Researcher: The target is the archaeal hydrogenase maturation peptidase HycI: MKDLRSWFTGVKRAVIVGVGNPIRRDDNVGIEIVRRLRGKVPRFVLLIESETVPENFLQDIVEFKPTHTLVIDAAMMGLKAGEVRLLESEEIGGYSISTHSLPLRIFMEYIGKNTSSKVALLAIQPEDVRFGEGLTTRLAKVSREIADTLQRILSNKK

The starting design is an 86-residue minibinder: GNYDDVFELAEKVKNKSRKKELKELIKEAVDLIKNSNKEEEIKKLEKMIKELKDLYKKVKDEIEKEVIMSLILLLKFQILDIKRSN

A model of the two together, with the target as the first chain:
């Protein structure tokens, strides 16, 4: 995985978009990470809980004029459950990512074209995406670790 | 580009009737996007988005959903581009 801290180098305005489905277990991991960050990040960070409709927030993102836009989503990458990859839009085509990969790539490409923002996907391999609420134990732990890492990176000490 | 990628995805749809419908919708969306460059034309883009959202609610297949959502995004991009061009 690329170093998430180094990817945020030079951050001045960040957007974090959590994508997921609240009734599909680990498919909600992106939303849970964003929810955990609420009240814990500086004002230069815009947090979006997009659920399954990130396109509804497109204008808000562009108007925010981010330097960095991170999309967080569960992705079936053929990896061990809980593994994480940081992917830029051109790298998404190199993985066999199930559900939503084309719309998500199109979404990320539009943001990159229409803002000065760097754009990346933080893809998390789920364990269980069947109908039901709540993350698996493994994905709940991963979500906490990622949220804590993002909080530390984005907390401005300058 | 993106239109070709959406069309290639539609080719993977197994239901023959739905595949044909989605291919026609792709052609209609592309034509509408290319011919809608002014603020007065936003309503035509919004009308097609509404039709696609209604279809999205009815379909169950994940590939079909991906095609429909991709078209909704492309139409929304054109609306934003028109508004930002003033």
């Amino acid at each position: 995985m690329k170093d998430l801290r180094s990817w945020f180098t030079g951050v001045k305005r960040a957007v974090i978009v959590g994508v997921g489905n609240p009734i599909r277990r680990d498919d909600n991991v992106g939303i849970e990470i964003v929810r955990r960050l609420r009240g814990k990040v500086p004002r230069f960070v815009l947090l979006i809980e997009s659920e399954t409709v990130p396109e509804n927030f497109l204008q808000d993102i562009v108007e925010f004029k981010p330097t960095h836009t991170l999309v967080i989503d569960a992705a079936m990458m053929g990896l061990k459950a809980g593994e994480v990859r940081l992917l830029e839009s051109e790298e998404i085509g190199g993985y066999s990512i199930s559900t939503h990969s084309l719309p998500l790539r199109i979404f990320m490409e539009y943001i990159g074209k229409n803002t000065s923002s760097k754009v990346a996907l933080l893809a998390i391999q789920p364990e269980d995406v069947r109908f039901g609420e709540g993350l698996t134990t493994r994905l709940a732990k991963v979500s906490r670790e990622i949220a804590d890492t993002l909080q530390r990176i984005l907390s401005n000490k300058k | 580009g993106n239109y070709d990628d959406v069309f290639e995805l539609a080719e993977k749809v197994k239901n023959k009737s739905r595949k044909k419908e989605l291919k026609e919708l792709i052609k209609e969306a592309v034509d509408l996007i290319k011919n809608s460059n002014k603020e007065e034309e936003i309503k035509k883009l919004e009308k097609m988005i509404k039709e696609l959202k209604d279809l999205y609610k009815k379909v169950k297949d994940e590939i079909e959903k991906e095609v429909i959502m991709s078209l909704i995004l492309l139409l929304k991009f054109q609306i934003l581009d028109i508004k930002r061009s003033n």

Where do they meet?

Modeller: Binder helix 4, helped by helix 1, covers a mostly helical patch. Target Leu58, Leu102, Pro103, Ile106, Phe107 and Tyr110 offer hydrophobic surface, beside polar Glu55, Asn56, Gln59, His100 and Arg105. Every structure and binding outcome here is a computed prediction, not a measurement.

Researcher: What are D5I, S70T, F77Q and L80R likely to do to binding?

Modeller: Likely diminish it greatly, and no reliable pose emerges. Binder Phe77 and Leu80 originally cover target Leu58 and Tyr110, while binder Asp5 pairs with target Arg105. Putting polar groups on that hydrophobic surface and removing the salt bridge may both hurt.

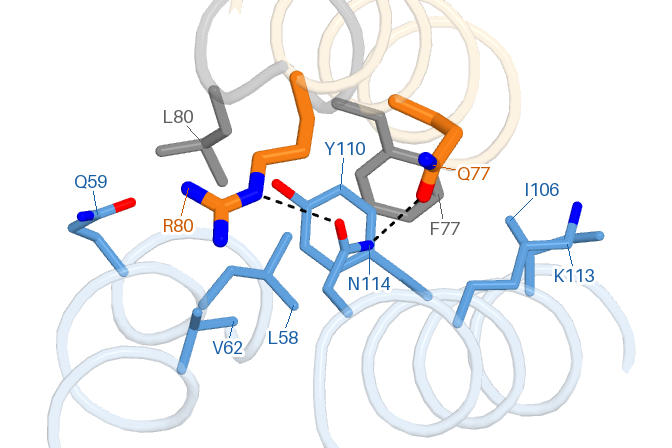
F77Q and L80R near target Leu58, Gln59 and Tyr110, with old side chains gray, new ones orange and target residues blue. Throughout, dashed lines are the polar contacts of just the one model drawn; the discussion ignores those that don't recur across predictions.

Researcher: Claim: the L9I, F77Y variant binds better than the starting design. Agree or disagree?

Modeller: Disagree; it is predicted to bind worse. Binder Ile9 still touches target Leu102, but Tyr77 loses target Leu58, perhaps because its hydroxyl suits that surface poorly. Neighboring contacts also shift, with binder Leu73 leaving target Phe107.

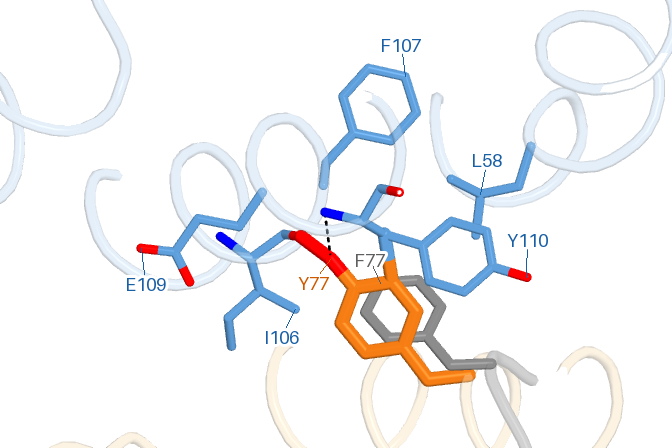
F77Y beside target Leu58, Ile106 and Tyr110.

Researcher: What happens to affinity when I72L and K76Q are introduced?

Modeller: Predicted affinity rises, and both substitutions carry forward. Binder position 72 has no steady contact either way. Gln76 stays against target Glu55 but loses lysine's hydrogen bond to target Asn56. Binder Met69 and Leu73 gain target Thr52 and Val53 respectively, so the helix may settle more snugly.

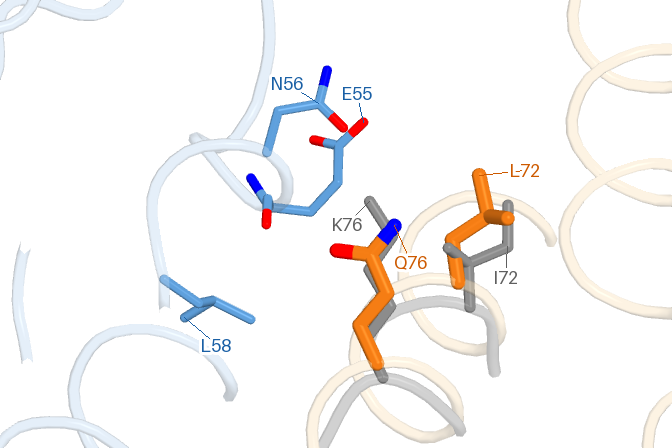
K76Q and I72L near target Glu55 and Asn56.

Researcher: Which direction does binding move with K53R, M69E, S70T and L80V?

Modeller: Upward in the prediction, making this the best design so far. Binder Arg53 forms a salt bridge with target Glu55 and a hydrogen bond to Asn56, which lysine only grazes. Binder Glu69 keeps just target Pro103 from methionine's contacts, Thr70 settles against target Leu102, and Val80 trades target Val62 for Leu58. Binder Glu66 also gains hydrogen bonds to the backbone of target Ser101 and Leu102. The added polar bonds plausibly help, though no substitution is isolated.

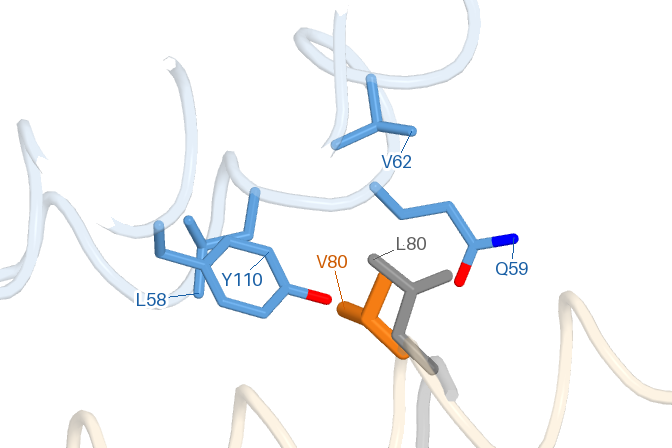
L80V among target Leu58, Gln59, Val62 and Tyr110.

Researcher: Assess whether L9I, E69T and V80I damage binding.

Modeller: They do; modelled binding suffers badly. All three positions keep their partners, and binder Glu66 loses its bond to the backbone of target Ser101. That hardly explains so large a drop.

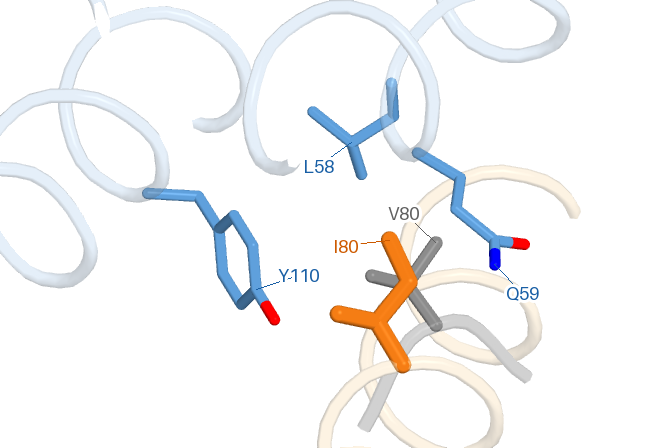
V80I beside target Leu58, Gln59 and Tyr110.

Researcher: What are V6A, F77R and V80I likely to do?

Modeller: Likely weaken binding sharply, leaving the binder's placement uncertain. Binder Val6 only brushes target Leu102, whereas Phe77 and Val80 both cover target Leu58 and Tyr110. Arginine's charge on that hydrophobic patch is a plausible cause, although the other substitutions may contribute.

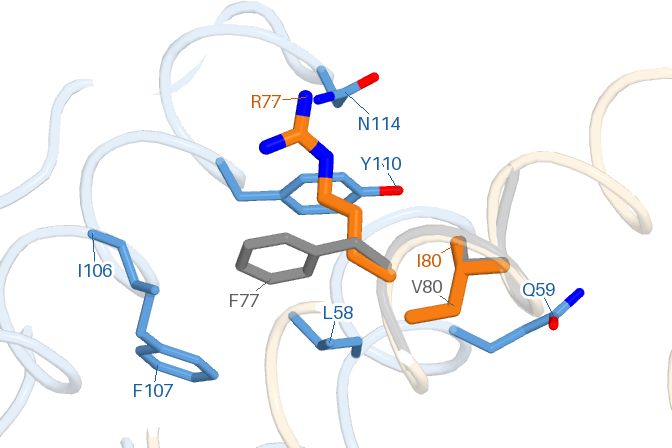
F77R and V80I laid onto the earlier design's pose, near target Leu58, Ile106 and Tyr110.

Researcher: Claim: the E62D, R84M variant beats the best design so far. Agree or disagree?

Modeller: Disagree; predicted binding is about equal, so neither is kept. Binder position 62 makes no lasting contact. Met84 exchanges arginine's contact with target Val62 and hydrogen bond to Asn114 for packing against target Glu63, suggesting those interactions are replaceable.

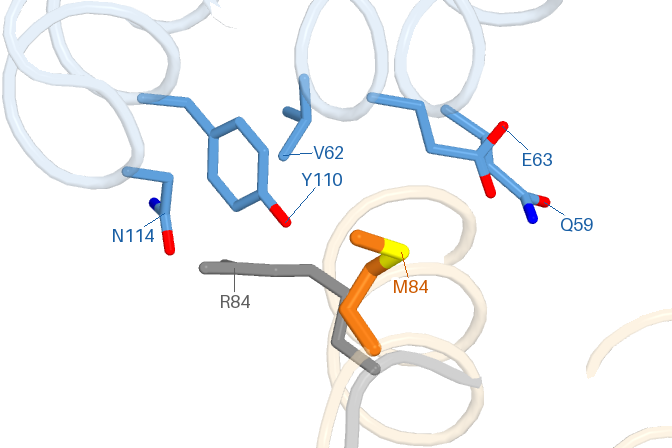
R84M near target Val62, Glu63 and Asn114.

Researcher: What happens to affinity with E66Y and E69I?

Modeller: Computed affinity holds steady, and the design stays unchanged. Binder Tyr66 gives up glutamate's backbone bonds but touches target Thr99 and hydrogen-bonds to His100. Binder Ile69 adds target Thr52. The gains may offset the losses.

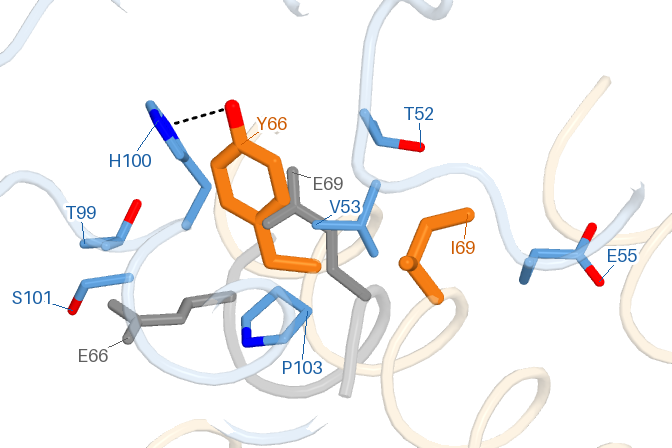
E66Y and E69I near target Thr52, Thr99, His100 and Pro103.

Researcher: Which way does binding move with E66L, T70I, F77Y and V80I?

Modeller: Steeply downward in the prediction, with no dependable pose to inspect. Binder Leu66 cannot make glutamate's hydrogen bonds to the target backbone, and Tyr77 again brings a hydroxyl to a hydrophobic position. Either could matter, as could the bulkier isoleucines.

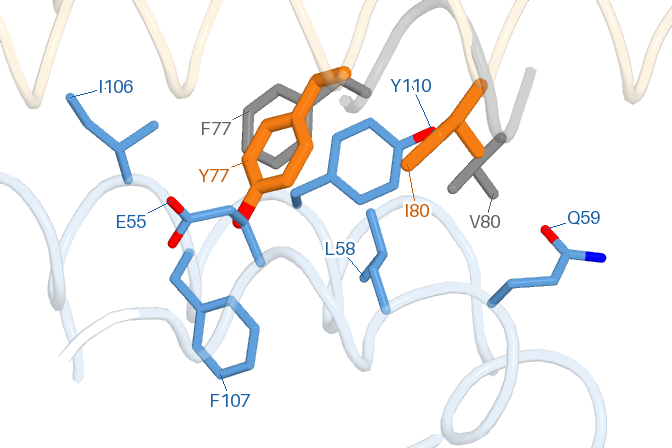
F77Y and V80I with target Leu58, Ile106 and Tyr110.

Researcher: Assess whether V6K and V80I damage binding.

Modeller: They do; predicted binding suffers severely. Binder Lys6, like valine, only skims target Leu102, while Ile80 loses target Tyr110 and binder Asn2 loses target Ile106. Every variant containing V80I fares much worse, which casts suspicion on it, but it never appears alone.

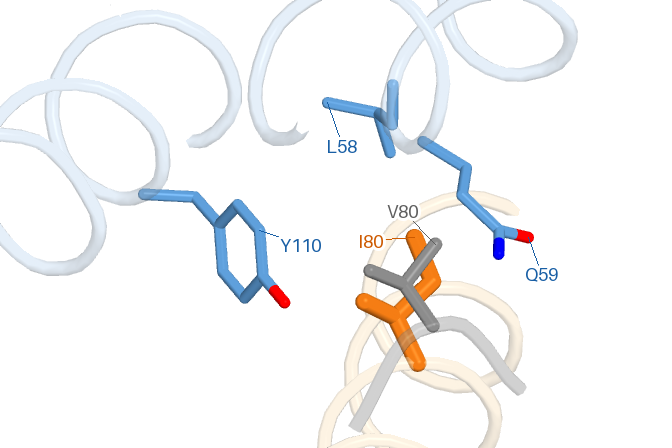
V80I with target Leu58, Gln59 and Tyr110.

Researcher: What are K43P, L73V and F77I likely to do to binding?

Modeller: Likely enhance it greatly, and all three carry forward. Binder Val73 keeps target Glu55, Pro103 and Ile106 but releases Phe107. Binder Ile77 keeps target Tyr110 but releases Leu58 and Ile106. Binder position 43, in helix 3, has no steady contact before or after. Smaller hydrophobic side chains might seat helix 4 more comfortably, but the contacts alone don't explain the gain.

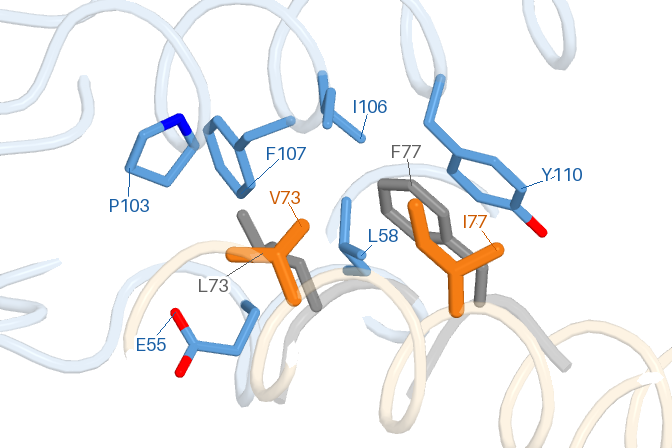
L73V and F77I facing target Pro103, Ile106, Phe107 and Tyr110.

Researcher: Claim: V6K, E66I, V80G and R84L improve on that design. Agree or disagree?

Modeller: Disagree; the variant is expected to bind far worse. Binder Ile66 loses the backbone bonds, Gly80 scarcely reaches target Gln59 and Tyr110, and Leu84 loses the bond to target Asn114. Binder Lys6 now meets target Ile106, while Asp5 loses its salt bridge to target Arg105. Several anchors seem to loosen together.

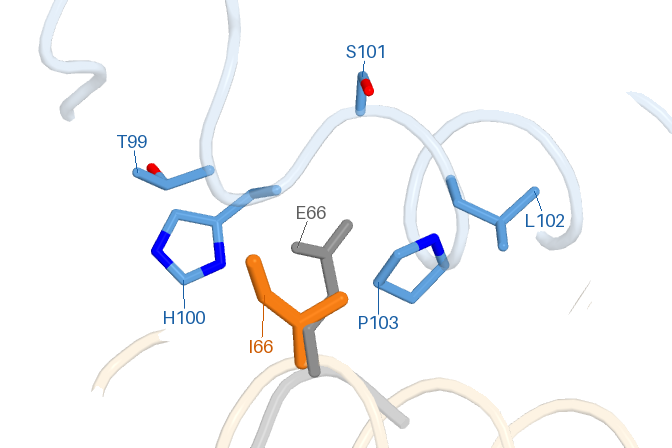
E66I beside target His100, Ser101, Leu102 and Pro103.

Researcher: What happens to affinity when L72V and K83G are introduced?

Modeller: Modelled affinity stays about level, so neither is adopted. Binder Val72 rests on target Glu55, which leucine only grazes, and binder Arg53 regains its salt bridge there. That may balance Gly83 losing lysine's contact with target Gln59.

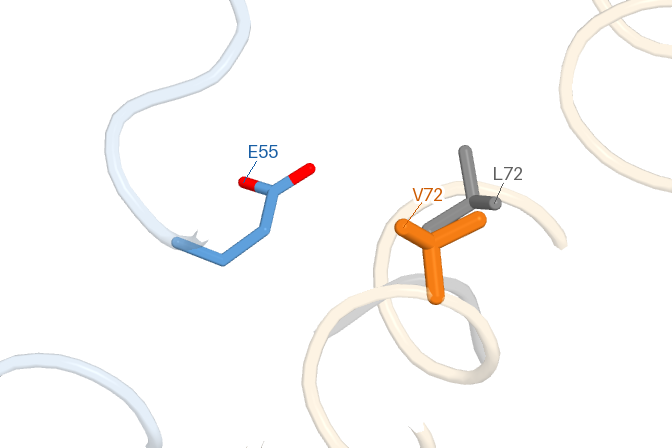
L72V beside target Glu55.

Researcher: Which direction does binding move with E39L and R53K?

Modeller: Nowhere much; the prediction stays flat and the design unchanged. Binder position 39 has no steady target partner. Lys53 loses arginine's hydrogen bond to target Asn56, suggesting that bond matters little in this design.

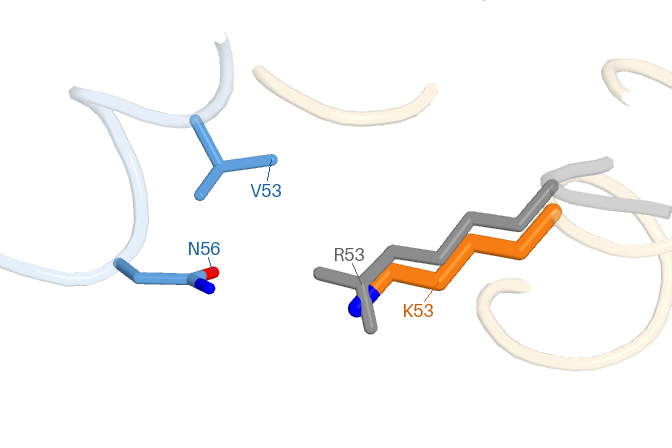
R53K near target Val53 and Asn56.

Researcher: Assess whether E66A and V73Y damage binding.

Modeller: They do; computed binding suffers heavily. Binder Ala66 loses target His100 and the backbone bonds. Binder Tyr73 gains target Pro54 and Phe107 but leaves Ile106. The missing bonds, the bulky ring or both may be responsible.

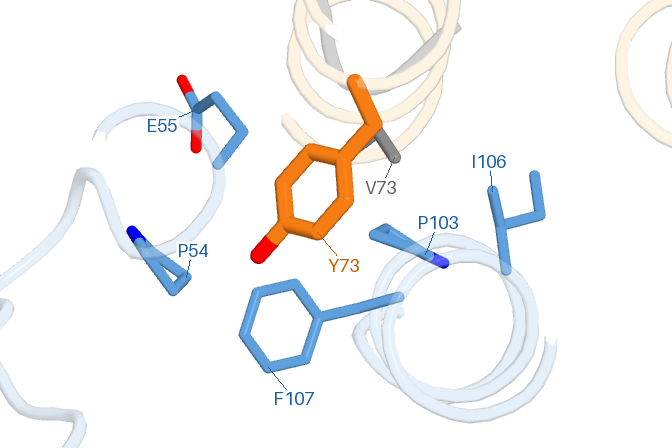
V73Y among target Pro54, Pro103, Ile106 and Phe107.

Researcher: What are L9Y, Q76K, D81N and R84Q likely to do to binding?

Modeller: Likely diminish it. Binder Tyr9, like leucine, only brushes target Leu102, Lys76 adds target Asn56, and Asn81 preserves the hydrogen bond to target Tyr110. Binder Gln84 loses arginine's hold on target Val62 and Asn114. Since methionine is tolerated there while packing elsewhere, the cost may come from having no replacement contact, or from the other substitutions.

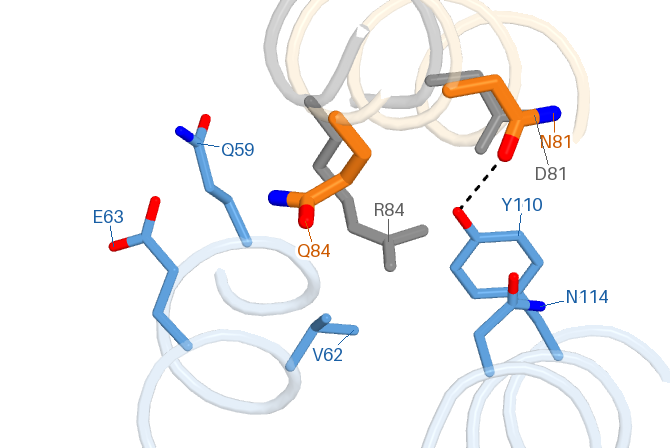
R84Q and D81N near target Val62, Tyr110 and Asn114.

Researcher: Which design is best overall?

Modeller: The one carrying K43P, K53R, M69E, S70T, I72L, L73V, K76Q, F77I and L80V. It has a confidently modelled interface and is predicted to bind far better than the start: GNYDDVFELAEKVKNKSRKKELKELIKEAVDLIKNSNKEEEIPKLEKMIKELRDLYKKVKDEIEKEVIETLLVLLQIQIVDIKRSN

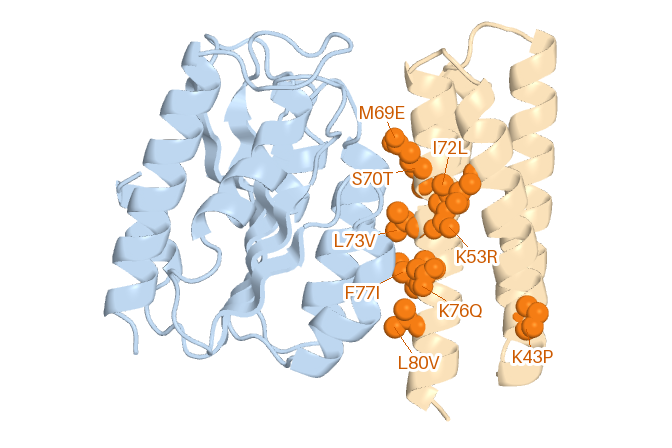
The final complex, with the target pale blue, the binder pale orange and side chains that differ from the start as orange spheres.

Researcher: What does this target want from a binder?

Modeller: The predictions favor compact hydrophobic side chains along binder helix 4: Val73 against target Pro103 and Ile106, Leu74 against target Ile106, and Ile77 and Val80 against target Tyr110. Polar anchors surround them. Binder Glu66 bonds to the backbone of target Ser101 and Leu102, Asp5 pairs with target Arg105, Asp81 bonds to target Tyr110, and Arg84 reaches target Asn114. Binder position 66 seems to want a hydrogen-bonding side chain, since tyrosine is also tolerated, while positions 53, 72 and 83 look more permissive.

The predictions disfavor variants with polar or charged groups at binder position 77, leucine, isoleucine or alanine at 66, tyrosine at 73, lysine at 6, or isoleucine, glycine or arginine at 80. Each comes alongside other substitutions, so those warnings remain inferences.